# Mutating a minibinder against a GIY-YIG protein

The target is a GIY-YIG domain-containing protein, possibly just one domain of it. Its binding site spans helices, strands and loops, mixing aromatic and aliphatic side chains with charged ones.

Target sequence: MTYYVYILQCKDRSLYTGSTNDYKRRFLEHTEGEGAKYTRAKGAQKIVHVEEFATRNEALKRESKIKSLTRKKKLLVIKNAKSI

The starting binder has 73 residues in three helices: GPVMALAIEYRALRELLAEAKSRRERRRIKRAGRFFVREAEELLKDYEDIPEFREELKEYRKVVRKMKRALRQ

Modelled complex:
Amino acid sequence: MTYYVYILQCKDRSLYTGSTNDYKRRFLEHTEGEGAKYTRAKGAQKIVHVEEFATRNEALKRESKIKSLTRKKKLLVIKNAKSI
Amino acid sequence: GPVMALAIEYRALRELLAEAKSRRERRRIKRAGRFFVREAEELLKDYEDIPEFREELKEYRKVVRKMKRALRQ
């Protein structure tokens, strides 16, 4: 099962880090059901970065690492897509 | 980066359209796809002045075109 770690850019330019193992459900939730209402009410949230992992543990470690980064370093991850 | 993020959305769009069993379901999927195209176009404007992203933006635009093409079918 593939796990995804992502960075969202919110309307206020803040950066949020999250993870998922079901990108098709997430895709549909933006326009259907409770997910769609929440997304529209909170404003546009753009996924600006994604990384794939084979295991949940690898994804959780990366998610935690990205969350601990300053905004400036998160922007470097988004821009370079290489190592930080 | 942004290209991989949009590529995941494009993959979801393609796979969901291939799996769709009704015209109603296809319309639901296409509605989500149009939302992501709008978001992608906003991101292009946010990043267009950043030289380090120049090559990535070229690939990003290609993915946007692929999504638009899928939405027309």
């Amino acid at each position: 099962m593939t796990y995804y770690v992502y960075i969202l850019q919110c309307k206020d330019r803040s950066l949020y880090t999250g993870s998922t193992n079901d990108y098709k459900r997430r895709f549909l939730e933006h326009t259907e059901g409770e997910g769609a209402k929440y997304t529209r009410a909170k404003g546009a949230q753009k996924i600006v970065h994604v990384e794939e992992f084979a295991t949940r543990n690898e994804a959780l470690k990366r998610e935690s690492k990205i969350k601990s980064l300053t905004r400036k370093k998160k922007l470097l991850v988004i821009k370079n897509a290489k190592s930080i | 980066g942004p290209v991989m993020a949009l590529a995941i959305e494009y993959r979801a769009l393609r796979e969901l359209l291939a799996e769709a069993k009704s015209r109603r379901e296809r319309r639901r999927i296409k509605r989500a796809g149009r939302f992501f195209v709008r978001e992608a176009e906003e991101l292009l404007k946010d990043y267009e002045d950043i030289p380090e992203f120049r090559e990535e933006l070229k690939e990003y635009r290609k993915v946007v075109r692929k999504m638009k093409r899928a939405l027309r079918q």

Structures and outcomes here are all computed, so each verdict on binding is a prediction from a modeled interface, not a measurement.

## Ile8 to Leu

Does swapping isomers in helix 1 matter? Yes, this candidate is predicted to bind better and becomes the current lead. Leucine keeps isoleucine's contacts with target Tyr4 and Tyr23 but loses Val50, while binder Ala5 reaches target Val48 and binder Glu39 pairs with target Lys46. Branching farther from the backbone may help the helix settle.

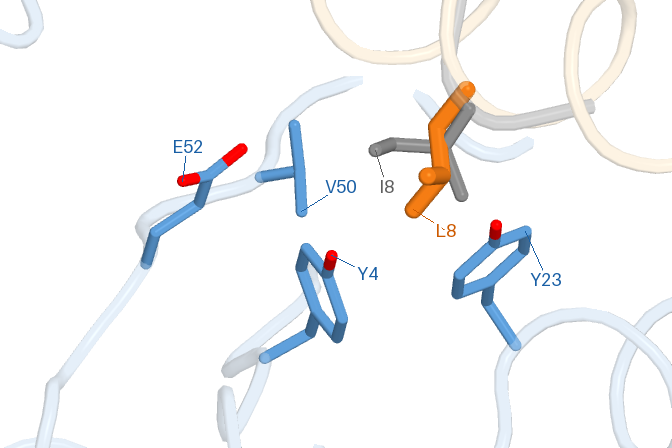
Ile8 to Leu, old side chain gray and new orange, with target Tyr4, Tyr23 and Val50 in blue. Here and below, any dashes link polar atoms that lie close in one sampled model; the text goes by what most predictions agree on, which may be fewer bonds.

## Phe36 to Ser, Phe53 to Asp

What if rings in helices 2 and 3 become small and polar? Predicted binding is far worse, with no reliable placement. Phe36 lay against target Phe27 and His30, and Phe53 against target Lys79, so lost hydrophobic packing is a likely cause.

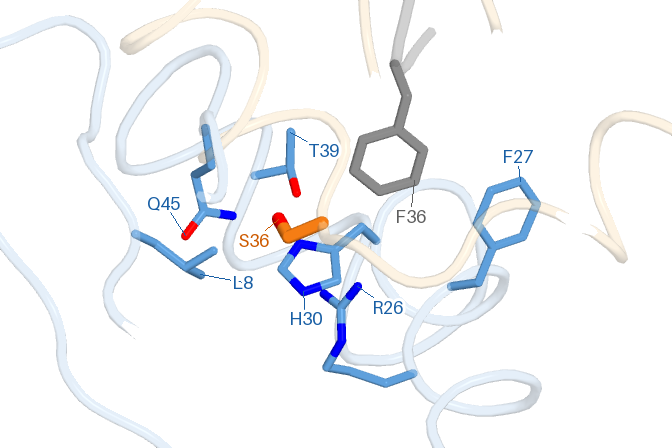
Phe36 to Ser, overlaid on the earlier pose, near target Phe27 and His30.

## Leu8 to Ile, Glu9 to Asp

How do two conservative helix 1 mutations fare? They are expected to hurt, and the pose becomes uncertain. One undoes the earlier gain; the other shortens a glutamate that formed a salt bridge with target Arg26 and touched Phe27 and Ile47.

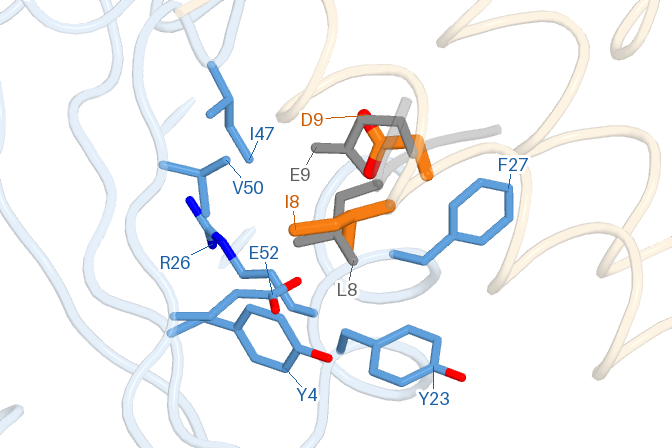
Leu8 to Ile and Glu9 to Asp, with target Tyr4, Tyr23 and Arg26.

## Leu8 to Gly, Phe36 to Gly, Glu39 to Trp, Leu43 to Ile

And these four, across helices 1 and 2? The candidate is predicted to bind far worse and cannot be placed confidently. The glycines remove side chains that met target Tyr4, Tyr23, Phe27 and His30, and may loosen the helices. Tryptophan also cannot replace Glu39's salt bridge to target Lys46, which binder Leu43 touched too.

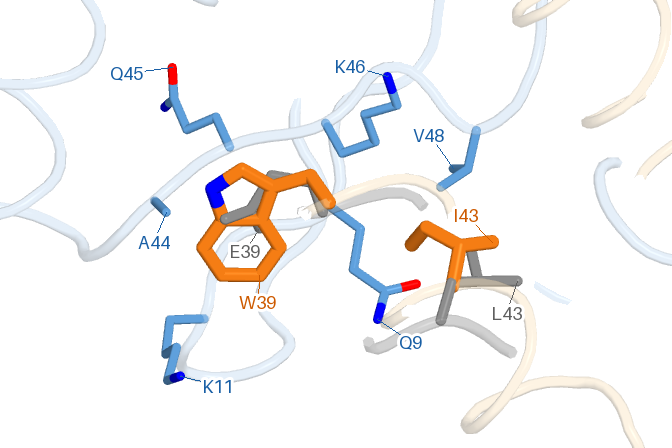
Glu39 to Trp and Leu43 to Ile, near target Ala44 and Lys46.

## Met4 to Ala, Asp46 to Glu

What about trimming a helix 1 side chain and lengthening one in helix 2? The pair is expected to help and joins the current lead. Position 4 still only grazes target Val50, and position 46 still pairs with target Arg13. Glutamate's reach or helix preference may matter, but the contacts don't explain the gain.

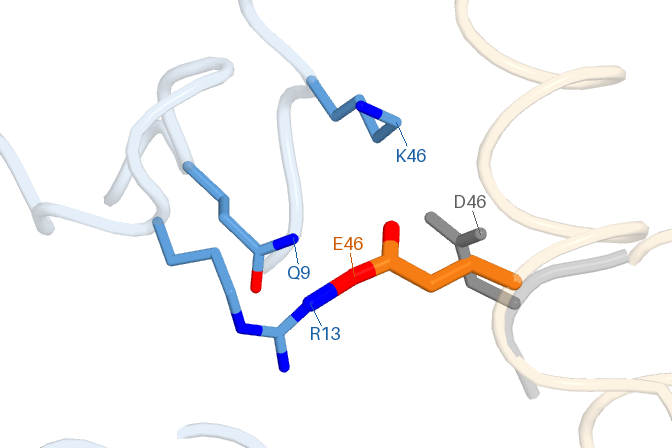
Asp46 to Glu, with target Gln9, Arg13 and Lys46.

## Ile29 to Val

Does one carbon fewer in helix 2 register? Predicted binding is about the same, so the current lead stays. Either residue merely brushes target Phe27 and Leu28.

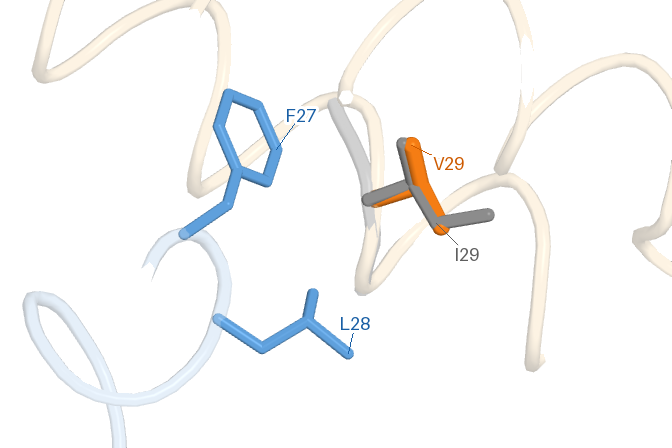
Ile29 to Val, beside target Phe27 and Leu28.

## Pro2 to Ile

What happens without the proline that opens helix 1? The candidate is predicted to bind better and takes over as the current lead. Proline touched target Ile78; isoleucine instead rests on target Val48 and forms a backbone-to-backbone hydrogen bond with it. The amide hydrogen that proline lacks plausibly allows this.

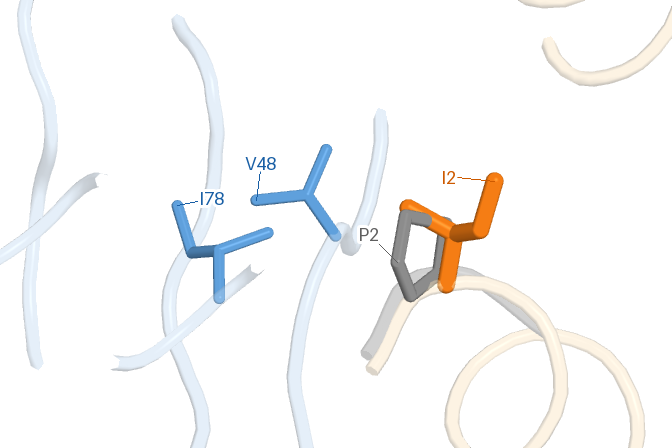
Pro2 to Ile, with target Val48 and Ile78.

## Arg28 to Glu, Ala32 to Asn, Glu42 to Asp, Leu43 to Phe

How does a reworked helix 2 do? It is expected to hurt badly. Position 28 trades a salt bridge with target Glu32 for likely repulsion, and the shorter Asp42 loses the bridge to target Lys46. Asn32 adds contact with target Leu28, and Phe43 with target Val48, apparently without compensating.

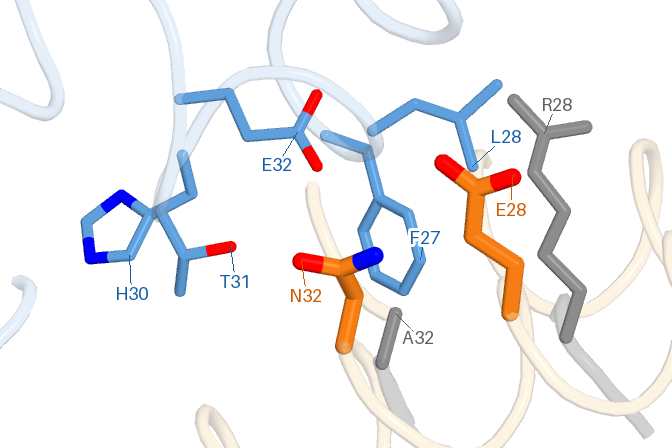
Ala32 to Asn and Arg28 to Glu, near target Phe27, Leu28 and Glu32.

## Gly1 to Leu, Glu19 to Met, Ala32 to Asp, Glu46 to Lys

What do three charge changes and a new first residue bring? Far worse predicted binding, and no dependable pose. The acids that paired with target Lys24 and Arg13 are gone, and a charge replaces the alanine beside target Phe27. Any of these could contribute, as could replacing Gly1, whose backbone bonded to target His49.

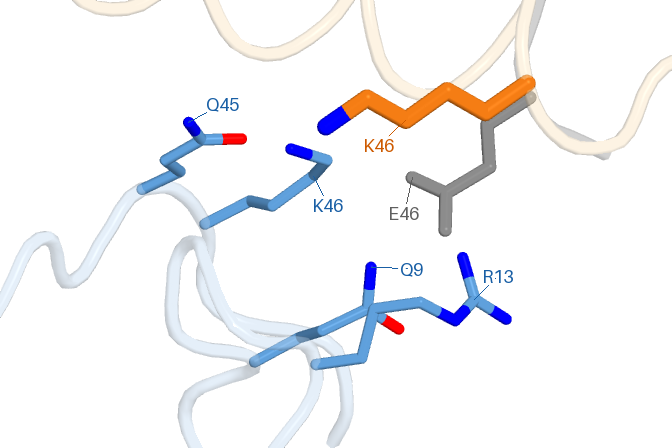
Glu46 to Lys, overlaid on the earlier pose, near target Gln9 and Arg13.

## Leu16 to Val

How does a smaller hydrophobic residue suit helix 1? It is predicted to bind worse. Valine still meets target Lys24, Phe27 and Leu28, but binder Glu9 slips off target Phe27. Shorter reach or weaker helix preference may be responsible.

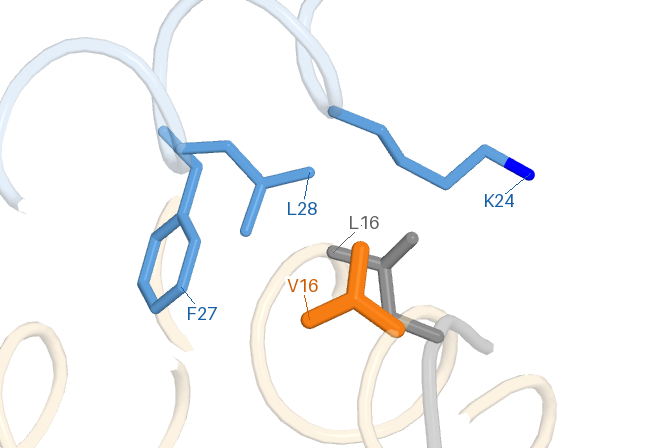
Leu16 to Val, against target Lys24, Phe27 and Leu28.

## Phe36 to Tyr

Does a hydroxyl on this helix 2 ring matter? It is expected to make little difference and is not kept. Tyrosine stays against target Phe27 and hydrogen-bonds to its backbone but leaves His30, perhaps an even trade.

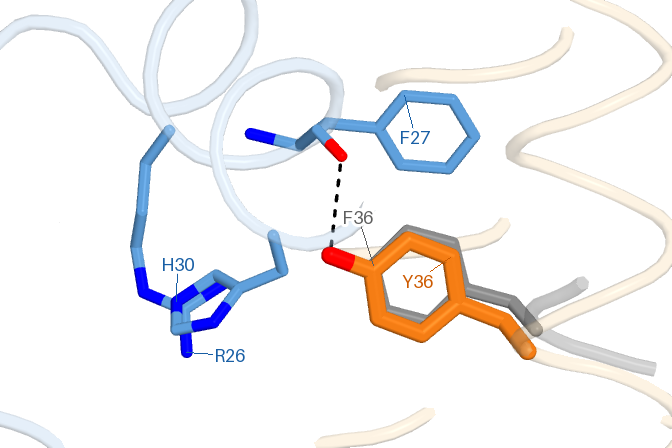
Phe36 to Tyr, with target Phe27 and His30.

## Ala12 to Pro

What does proline do midway along helix 1? This candidate is predicted to bind far worse. Position 12 still touches target Tyr23, Lys24 and Phe27, but binder Glu9 loses target Phe27 and binder Glu42 its bridge to target Lys46. Proline probably distorts the helix.

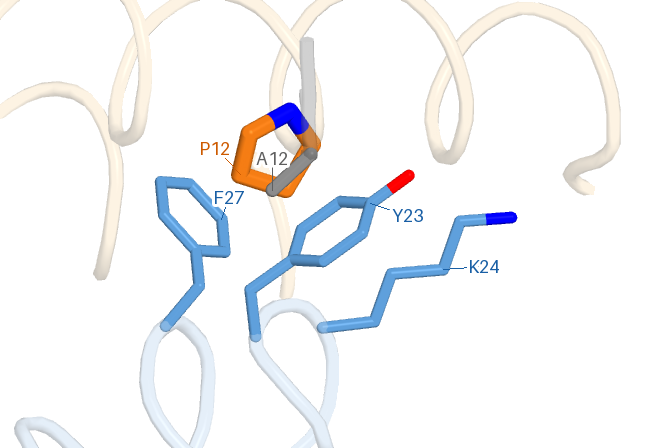
Ala12 to Pro, among target Tyr23, Lys24 and Phe27.

## Glu39 to Tyr

And a ring in place of a helix 2 acid? Predicted binding holds level, and the current lead stands. Contact spreads from target Gln45 to include Ala44 and Lys46, with no evident benefit.

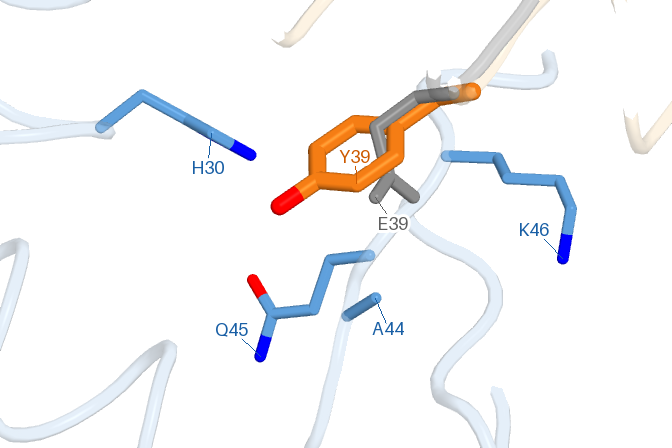
Glu39 to Tyr, beside target Ala44, Gln45 and Lys46.

## Leu8 to Ile, Glu46 to Asp

What if two starting residues return? Together they are expected to hurt greatly. Ile8 regains target Val50, while Asp46 pairs with target Lys46, giving up glutamate's links to target Gln9 and Arg13. The longer acid may fit that spot better.

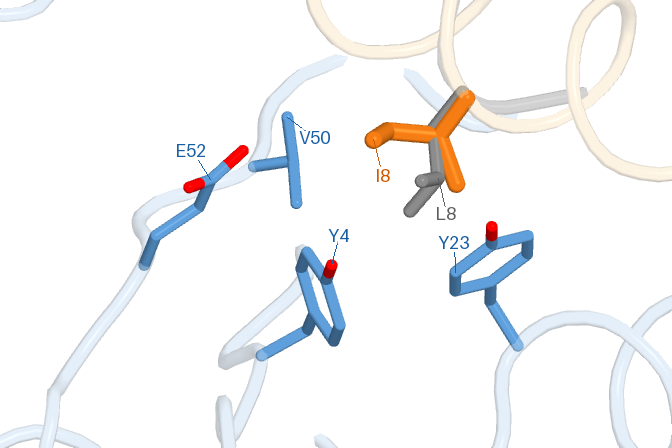
Leu8 to Ile, with target Tyr4, Tyr23 and Val50.

## Leu8 to Ala, Glu19 to Asp, Phe35 to Trp, Glu56 to Lys

How do mutations in all three helices combine? The result is predicted to bind far worse. Ala8 loses target Tyr4, a plausible cost, though untested alone. Asp19 keeps the bridge to target Lys24, Trp35 adds target Thr39 and Gln45, and Lys56 bonds to the backbone of target Lys79.

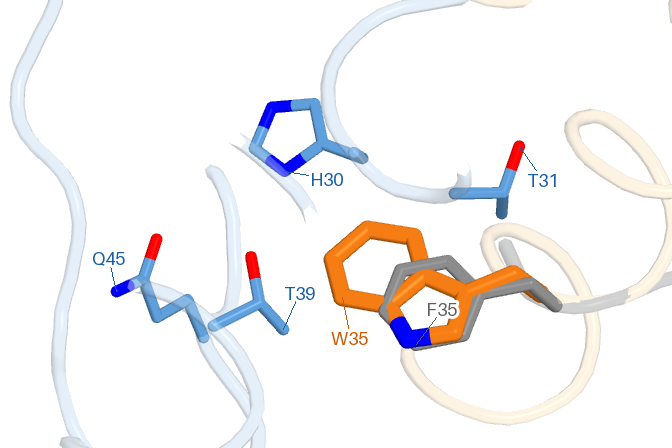
Phe35 to Trp, with target His30, Thr31, Thr39 and Gln45.

## Glu15 to Asp, Ile29 to Val

What comes of shortening side chains in helices 1 and 2? Expected binding hardly moves, and neither mutation is kept. Asp15 holds the hydrogen bond to target Tyr23 but drops the bridge to Lys24, which binder Glu19 still contacts. Val29 remains peripheral.

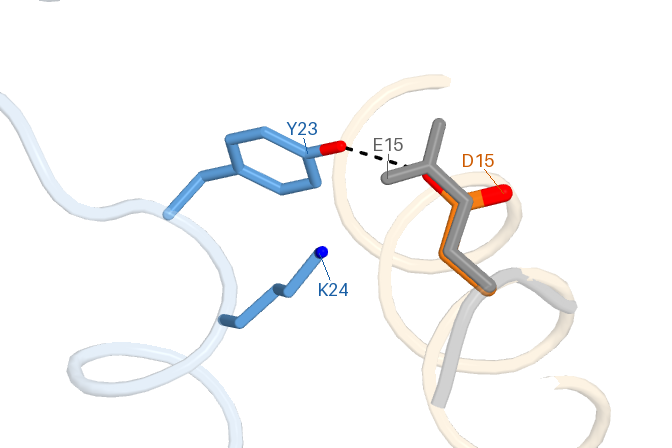
Glu15 to Asp, near target Tyr23 and Lys24.

## Leu8 to Ile

What does this reversal do alone? It is expected to hurt. Isoleucine adds target Val50 to Tyr4 and Tyr23, so leucine's advantage probably lies in shape or helix preference, not in touching more residues.

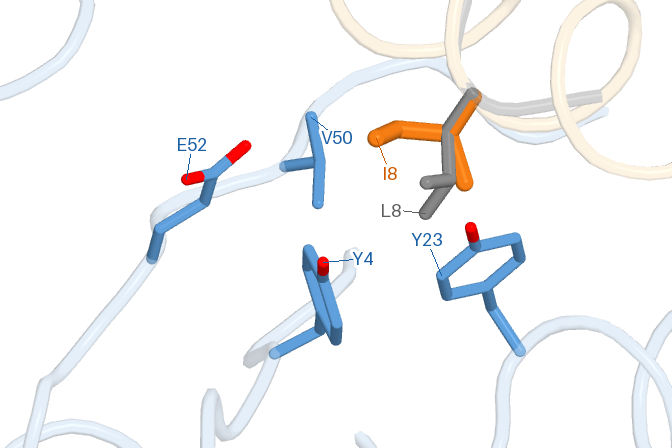
Leu8 to Ile, beside target Tyr4, Tyr23 and Val50.

## Phe35 to Trp, Glu39 to Asn, Phe53 to Tyr, Leu71 to Ile

How does this set in helices 2 and 3 fare? It is predicted to bind better and becomes the current lead. The larger Trp35 keeps target His30 and Thr31 and adds Thr39 and Gln45, while Asn39 exchanges packing against target Gln45 for a hydrogen bond to its backbone. Tyr53 stays on target Lys79, now also engaged by binder Glu52 and Glu56. Position 71 makes no lasting contact. No single mutation can take the credit.

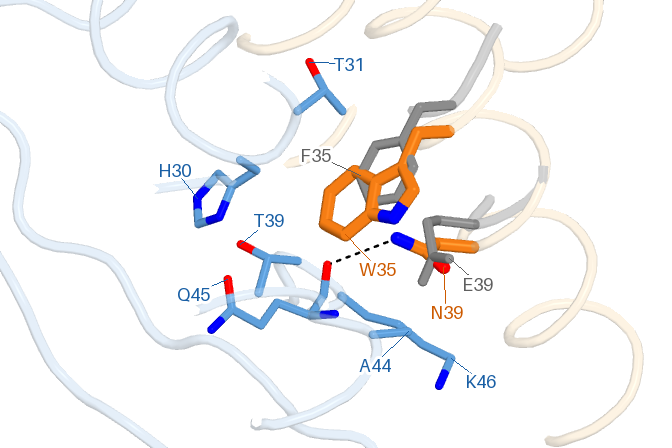
Phe35 to Trp and Glu39 to Asn, with target His30, Thr39 and Gln45.

## What this target wants

That last candidate is the best overall, predicted to bind far better than the start. It carries Ile2, Ala4, Leu8, Trp35, Asn39, Glu46, Tyr53 and Ile71.

Final sequence: GIVAALALEYRALRELLAEAKSRRERRRIKRAGRWFVRNAEELLKEYEDIPEYREELKEYRKVVRKMKRAIRQ

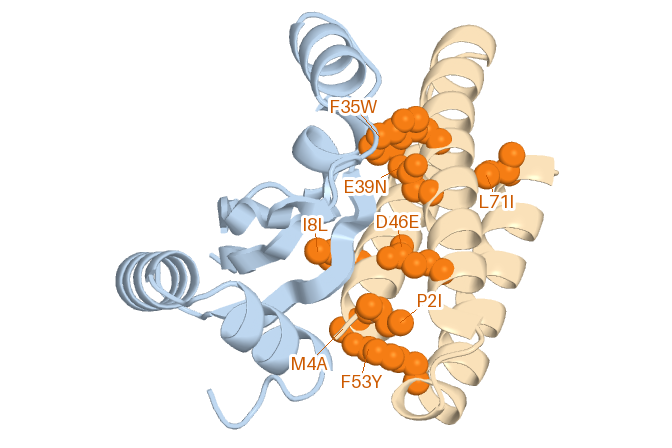
The final complex, target pale blue and binder pale orange, with mutated side chains as orange spheres.

The predictions favor a hydrophobic center: binder Leu8 against target Tyr4 and Tyr23, with Ala12, Leu16 and either phenylalanine or tyrosine at 36 around target Phe27. They also favor isoleucine at 2, with its backbone bonded to target Val48.

Around that center, the preferred designs match charges. Binder glutamates 9, 19, 42 and 46 face target Arg26, Lys24, Lys46 and Arg13 respectively, and binder Arg28 faces target Glu32, although these positions change only in combinations. Binder Trp35 and Asn39 are likewise supported only as part of a group, while positions 15, 29 and 39 tolerate some variation.

The predictions argue against proline in the middle of helix 1 and against isoleucine at 8 or valine at 16. With less certainty about individual causes, they also discourage stripping large side chains from the center and shortening or reversing most of the paired charges.